# Reading a Designed Interface on a PTS Sugar Transporter Subunit IIA

The target is PTS sugar transporter subunit IIA from Bacillota.

Target sequence: MPKEAINEDEDEELVFNENNENFVSPAKGKIVALENVPDETFSKKMLGDGFAIDIIDGKIVSPISGKLETVFSSGHAFGIKGTNGEVLIHVGIDTVALNGDGFDVAVKQGDMVKQGDVLVNVDLKRIHELGKSTLTMVLFPDGKKVNILDINKDVKIGQRICVE

Starting binder sequence: MEEEEFEGLTRSEVLEELKEAVEEEAEERGMENAYSMVFFAVVDMFKAEIRELGAESPEDLERIARRLREKIEGYFEEFKEKRRRR

Structures and outcomes alike are computed, not measured: each effect described here rests on how a structure prediction model scores the interface.

## 1. Leucine in place of Ser12

Ser12 sits on the binder's first helix and makes no lasting contact with the target. What might a larger, greasy side chain do there?

Result: the variant is about as good a predicted binder as the starting design, which remains the baseline. Leu12 now rests against the target's Glu40, Lys44 and Met46. The added contact with Met46 is plausible hydrophobic packing, but the contacts don't explain why it brings no predicted gain.

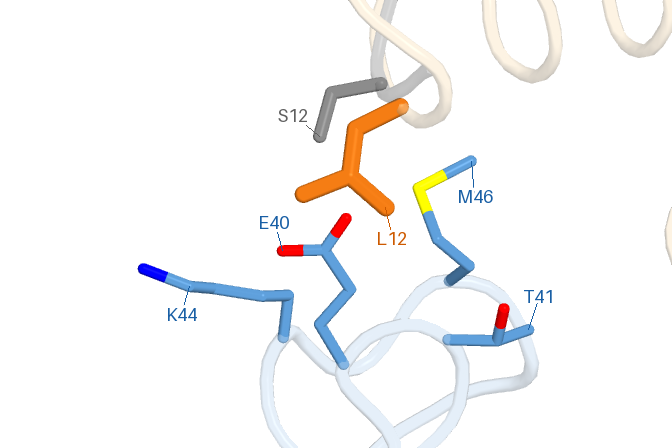
Leucine in place of Ser12, with the old side chain gray, the new one orange and the target's Glu40, Thr41, Lys44 and Met46 blue. Only one of the repeated predictions is pictured each time, with dashes for its possible hydrogen bonds; the text follows the consensus of the predictions, so the two can differ.

## 2. Isoleucine in place of Leu15, tyrosine in place of Met37

Leu15, on helix 1, packs against the target's Met46. Met37, on helix 2, packs against Leu88 on a target strand. One replacement keeps a similar greasy side chain; the other brings in an aromatic ring with a hydroxyl. Do they help?

Result: this is a better predicted binder, and it becomes the baseline. Ile15 still packs on Met46, while Tyr37 moves to Thr70 and Phe72. Nearby, the binder's Ser36 gains a hydrogen bond to Glu86. The aromatic ring probably suits Phe72, though the two replacements are not separated here.

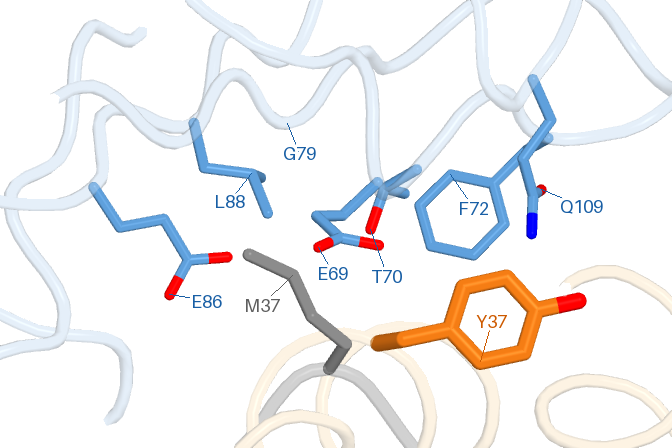
Tyrosine in place of Met37, with the target's Glu69, Thr70, Phe72, Gly79, Glu86, Leu88 and Gln109.

## 3. Methionine in place of Tyr37, arginine in place of Lys47

In the baseline, Tyr37 packs on Thr70 and Phe72. Lys47, further along helix 2, forms a salt bridge with the target's Asp39 and packs on Thr41. Methionine has already been seen at 37, and arginine keeps the positive charge at 47. Is this a mild change?

Result: no, it is a far poorer predicted binder, and the baseline stays. The model can't place the binder reliably, so there are no new contacts to interpret. Losing the aromatic ring may contribute, but the share of each replacement is unknown.

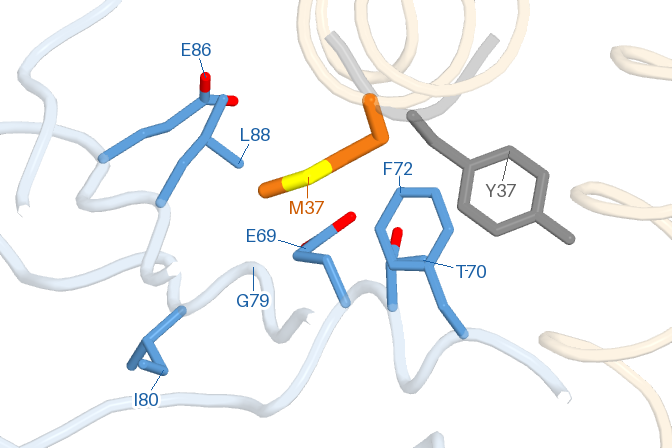
Methionine in place of Tyr37, with the target's Glu69, Thr70, Phe72, Gly79, Ile80, Glu86 and Leu88.

## 4. Glutamate in place of Lys47, proline in place of Lys82

Here Lys47's charge is reversed, opposite Asp39. Lys82, on helix 3, packs on the target's Gln109 and gives way to proline. How costly should this be?

Result: the variant and the baseline are predicted to bind about equally well, so the baseline is kept. Glu47 sits near the like-charged Asp39 but makes a hydrogen bond to Thr41 and packs on it. Pro82 has no lasting contact. Tyr37 gains Glu69, Gly79 and Glu86 while losing Phe72, and Ser36 loses its hydrogen bond to Glu86. These gains may offset the lost salt bridge.

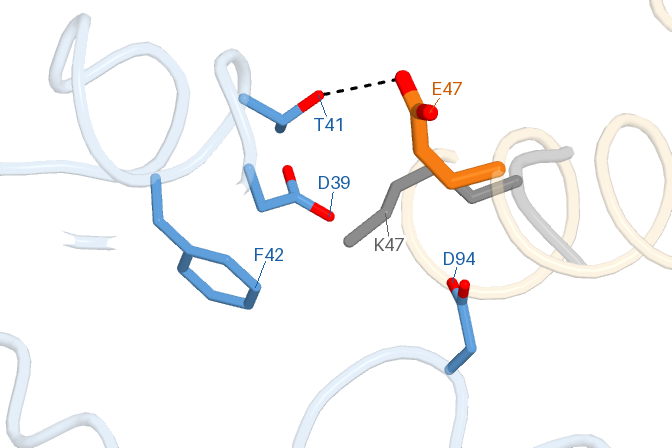
Glutamate in place of Lys47, with the target's Asp39, Thr41, Phe42 and Asp94.

## 5. Tyrosine in place of Ser12, lysine in place of Phe39, isoleucine in place of Ala41, tyrosine in place of Arg83

Ser12 only grazes Met46. On helix 2, Phe39 packs on the target's Leu47 and Ala41 on Phe72. On helix 3, Arg83 pairs with Glu69 but also lies near the like-charged Lys67. Can the interface absorb all four replacements?

Result: this is a far poorer predicted binder, and the baseline is unchanged. No dependable pose emerges. Putting a charged lysine where Phe39 met Leu47 is one likely problem, but four simultaneous changes can't be untangled.

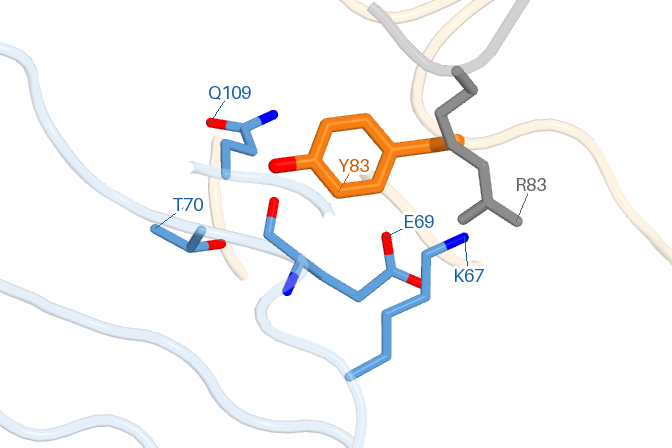
Tyrosine in place of Arg83, with the target's Lys67, Glu69, Thr70 and Gln109.

## 6. Arginine in place of Glu16, glycine in place of Ser36

Glu16, on helix 1, has no lasting target contact. Ser36, on helix 2, makes a hydrogen bond to Glu86. What happens when one charge is reversed and the other side chain is removed?

Result: the prediction falls sharply, to a far poorer binder, and the baseline holds. The binder's placement is again uncertain. Glycine has no side chain to replace serine's hydroxyl, which may matter, but the arginine could equally be responsible.

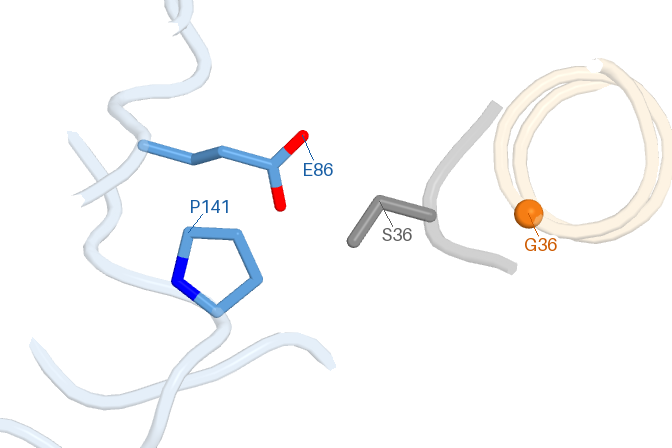
Glycine in place of Ser36, with the target's Glu86 and Pro141.

## 7. Isoleucine in place of Lys19

Lys19 lies on helix 1 and makes no lasting contact with the target. Is a residue that touches nothing free to change?

Result: apparently not, since this single replacement gives a far poorer predicted binder. The baseline stays. With no trustworthy pose for the variant and no contact lost from Lys19, the interface contacts don't explain the drop.

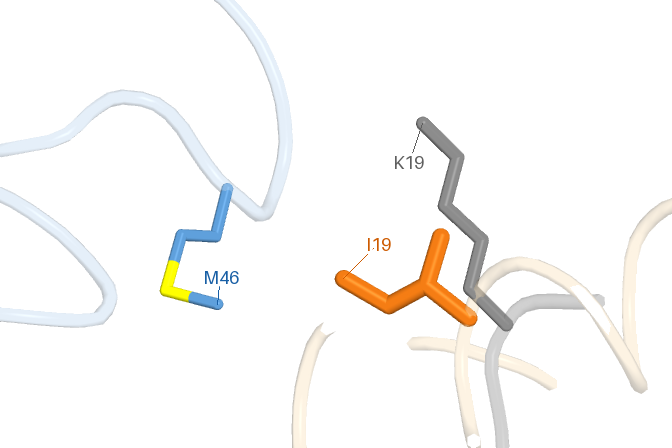
Isoleucine in place of Lys19, with the target's Met46.

## 8. Tyrosine in place of Arg51

Arg51, on helix 2, packs on the target's Asp94 and forms a salt bridge with it. Could an aromatic side chain serve as well?

Result: the variant is a poorer predicted binder, and the baseline is retained. Tyr51 finds no lasting target contact. The likely reason is charge: neutral tyrosine can't replace arginine's salt bridge to Asp94.

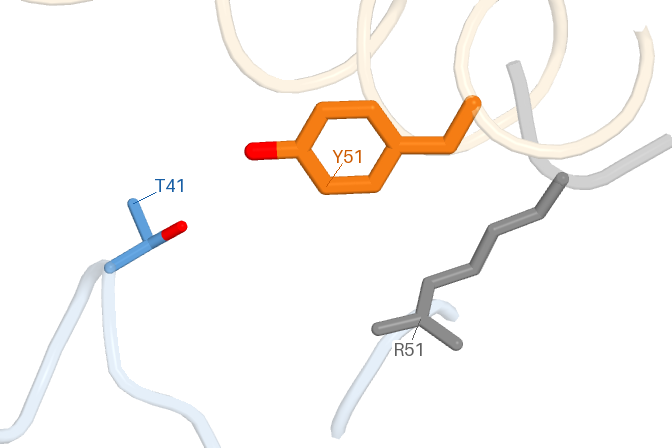
Tyrosine in place of Arg51, with the target's Thr41.

## 9. Phenylalanine in place of Tyr37, glutamate in place of Phe40, aspartate in place of Glu52, serine in place of Lys82

Tyr37 packs on Thr70 and Phe72. Phe40, also on helix 2, packs on the target's Leu47, Phe72, Leu88 and Leu139. Glu52 has no lasting contact, and Lys82 packs on Gln109. Which of these replacements looks most dangerous?

Result: together they make a far poorer predicted binder, so the baseline remains. The model offers no firm pose. Glutamate at 40 is the natural suspect, because it sets a negative charge among greasy residues, but the grouping leaves that unproven.

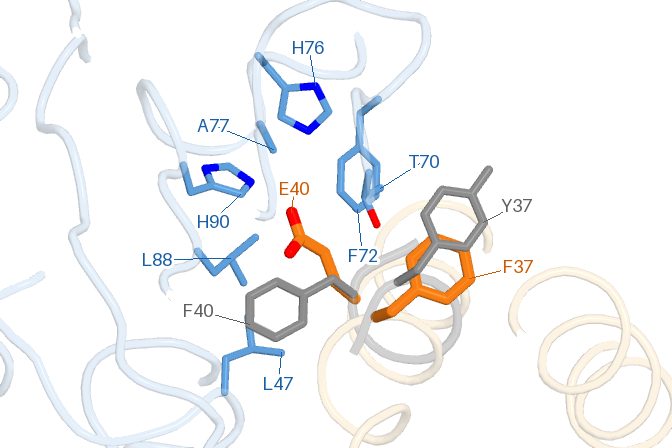
Glutamate in place of Phe40 and phenylalanine in place of Tyr37, with the target's Leu47, Thr70, Phe72, His76, Ala77, Leu88 and His90.

## 10. Glutamine in place of Ile15

Ile15 packs on Met46. Glutamine is of roughly similar size but polar. Is size enough?

Result: it seems not to be. The variant is a far poorer predicted binder, and the baseline stands. Its pose is too uncertain to show contacts, but a polar amide is probably a weak partner for Met46.

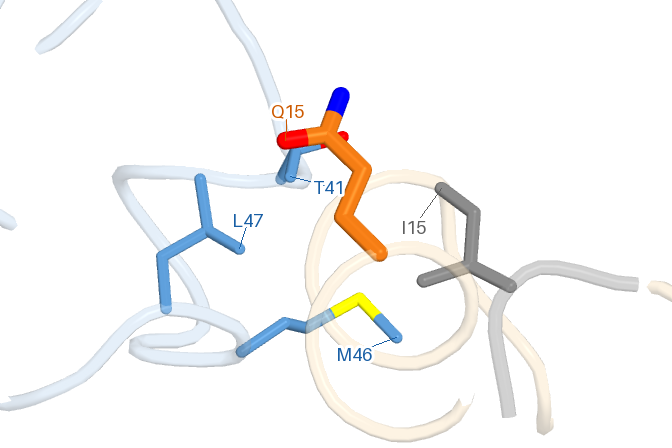
Glutamine in place of Ile15, with the target's Thr41, Met46 and Leu47.

## 11. Lysine in place of Tyr37

Tyr37's ring packs on Thr70 and Phe72, with Glu86 not far away. Could a positive charge do the job instead?

Result: as a predicted binder, this variant is far poorer, and the baseline is kept. No settled pose is available. Because this is the only replacement, the loss belongs to position 37; lysine probably can't supply the packing that the aromatic ring gives.

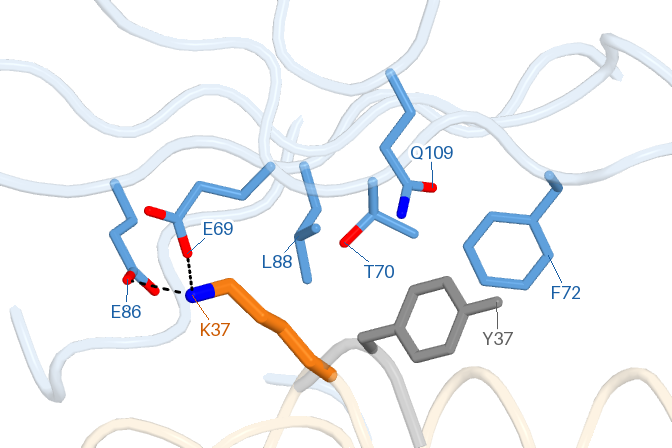
Lysine in place of Tyr37, with the target's Glu69, Thr70, Phe72, Glu86, Leu88 and Gln109.

## 12. Histidine in place of Arg86

Arg86, in the loop at the binder's C-terminal end, lies near the target's Lys67, which carries the same charge. Does easing that clash pay?

Result: there is little to choose between the two as predicted binders, so the baseline doesn't move. His86 just brushes Gln109. This fits a position at the edge that contributes little either way.

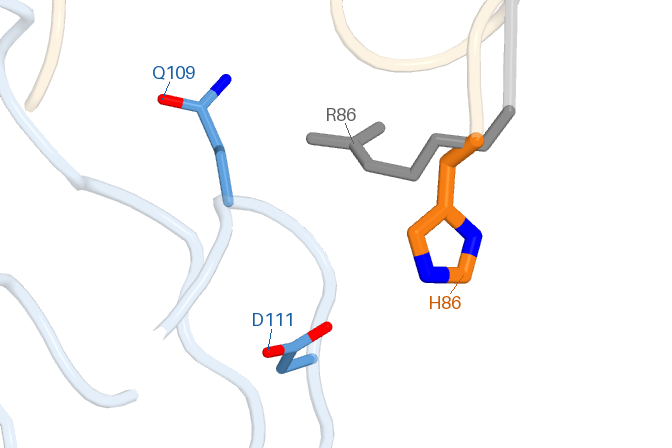
Histidine in place of Arg86, with the target's Gln109 and Asp111.

## 13. Aspartate in place of Phe40, leucine in place of Arg86

Phe40 again gives up its packing on Leu47, Phe72, Leu88 and Leu139, this time to a short acidic side chain. Arg86, near Lys67, becomes greasy. What should we expect?

Result: the pair is a far poorer predicted binder, and the baseline is unaltered. The pose is unreliable once more. A charged aspartate among greasy target residues is the likelier cause, though the leucine was not tested alone.

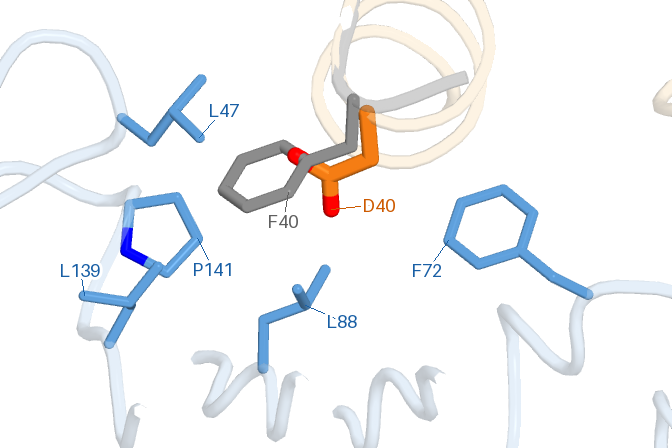
Aspartate in place of Phe40, with the target's Leu47, Phe72, Leu88, Leu139 and Pro141.

## 14. Valine in place of Phe40

The same position now receives a side chain that is greasy but much smaller than phenylalanine. Does the lost bulk matter?

Result: this is a far better predicted binder, and it becomes the baseline. Val40 keeps Leu47, Phe72 and Leu88, giving up only Leu139. Tyr37 gains Glu69, Gly79 and Leu88 but loses Phe72, and Ser36 loses its hydrogen bond to Glu86. Perhaps the smaller side chain keeps the essential greasy packing while letting Tyr37 settle differently.

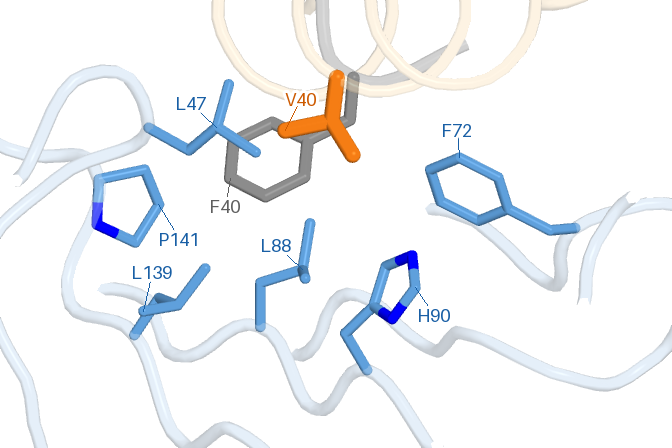
Valine in place of Phe40, with the target's Leu47, Phe72, Leu88, His90, Leu139 and Pro141.

## 15. Serine in place of Glu5, leucine in place of Ser12, proline in place of Ser36, leucine in place of Ala48

Glu5 makes no lasting contact. Ser12 only brushes Glu40, Lys44 and Met46. Ser36 packs on the target's Pro141, and Ala48, on helix 2, just grazes Val96. Can extra greasy surface help the new baseline?

Result: the combination is a better predicted binder and becomes the baseline. Leu12 packs fully on Glu40, Lys44 and Met46, Leu48 on Val96 and Ala97, and Pro36 still on Pro141. Ser5 stays clear of the target, while Glu16 gains Met46. Broader greasy packing is a reasonable explanation, but no single replacement can take the credit.

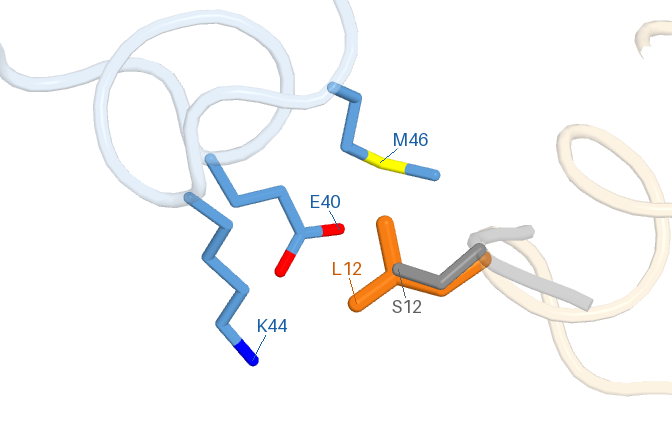
Leucine in place of Ser12, with the target's Glu40, Lys44 and Met46.

## What this target wants from a binder

This last variant is the overall best, a far better predicted binder than the starting design.

Final binder sequence: MEEESFEGLTRLEVIEELKEAVEEEAEERGMENAYPYVFVAVVDMFKLEIRELGAESPEDLERIARRLREKIEGYFEEFKEKRRRR

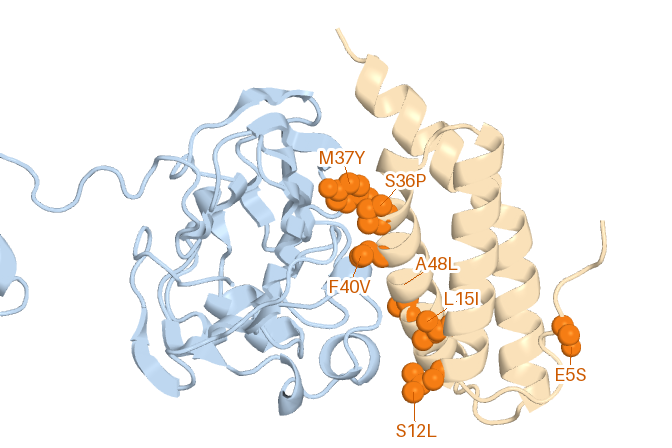
The whole final complex, with the target pale blue, the binder pale orange and the side chains that differ from the start shown as orange spheres.

The predictions favor a greasy core on helix 2. Position 40 wants a compact, greasy side chain against Leu47, Phe72 and Leu88: valine does better than phenylalanine, and both variants with an acid there fail, though each carried other changes. Position 37 favors tyrosine, which in the final model packs on Glu69, Thr70, Gly79 and Leu88 and makes a hydrogen bond to Glu86. Lysine alone is badly predicted there.

On helix 1, position 15 needs a greasy side chain for Met46; leucine and isoleucine both serve, and glutamine does not. Leucine at 12 is neutral alone and acceptable in the final combination.

Around this core, charge matters. Arginine at 51 should stay to pair with Asp94. Lysine at 47 pairs with Asp39 and Asp94 in the final model, yet glutamate was tolerated alongside another change, so that lesson is softer. Asp44, never varied, makes hydrogen bonds to His76 and His90 and is sensibly kept.

Avoid charged or polar replacements in the greasy core, and don't assume that a residue without contacts is free to change: Lys19 argues otherwise. Position 86 tolerates histidine, so it offers more freedom.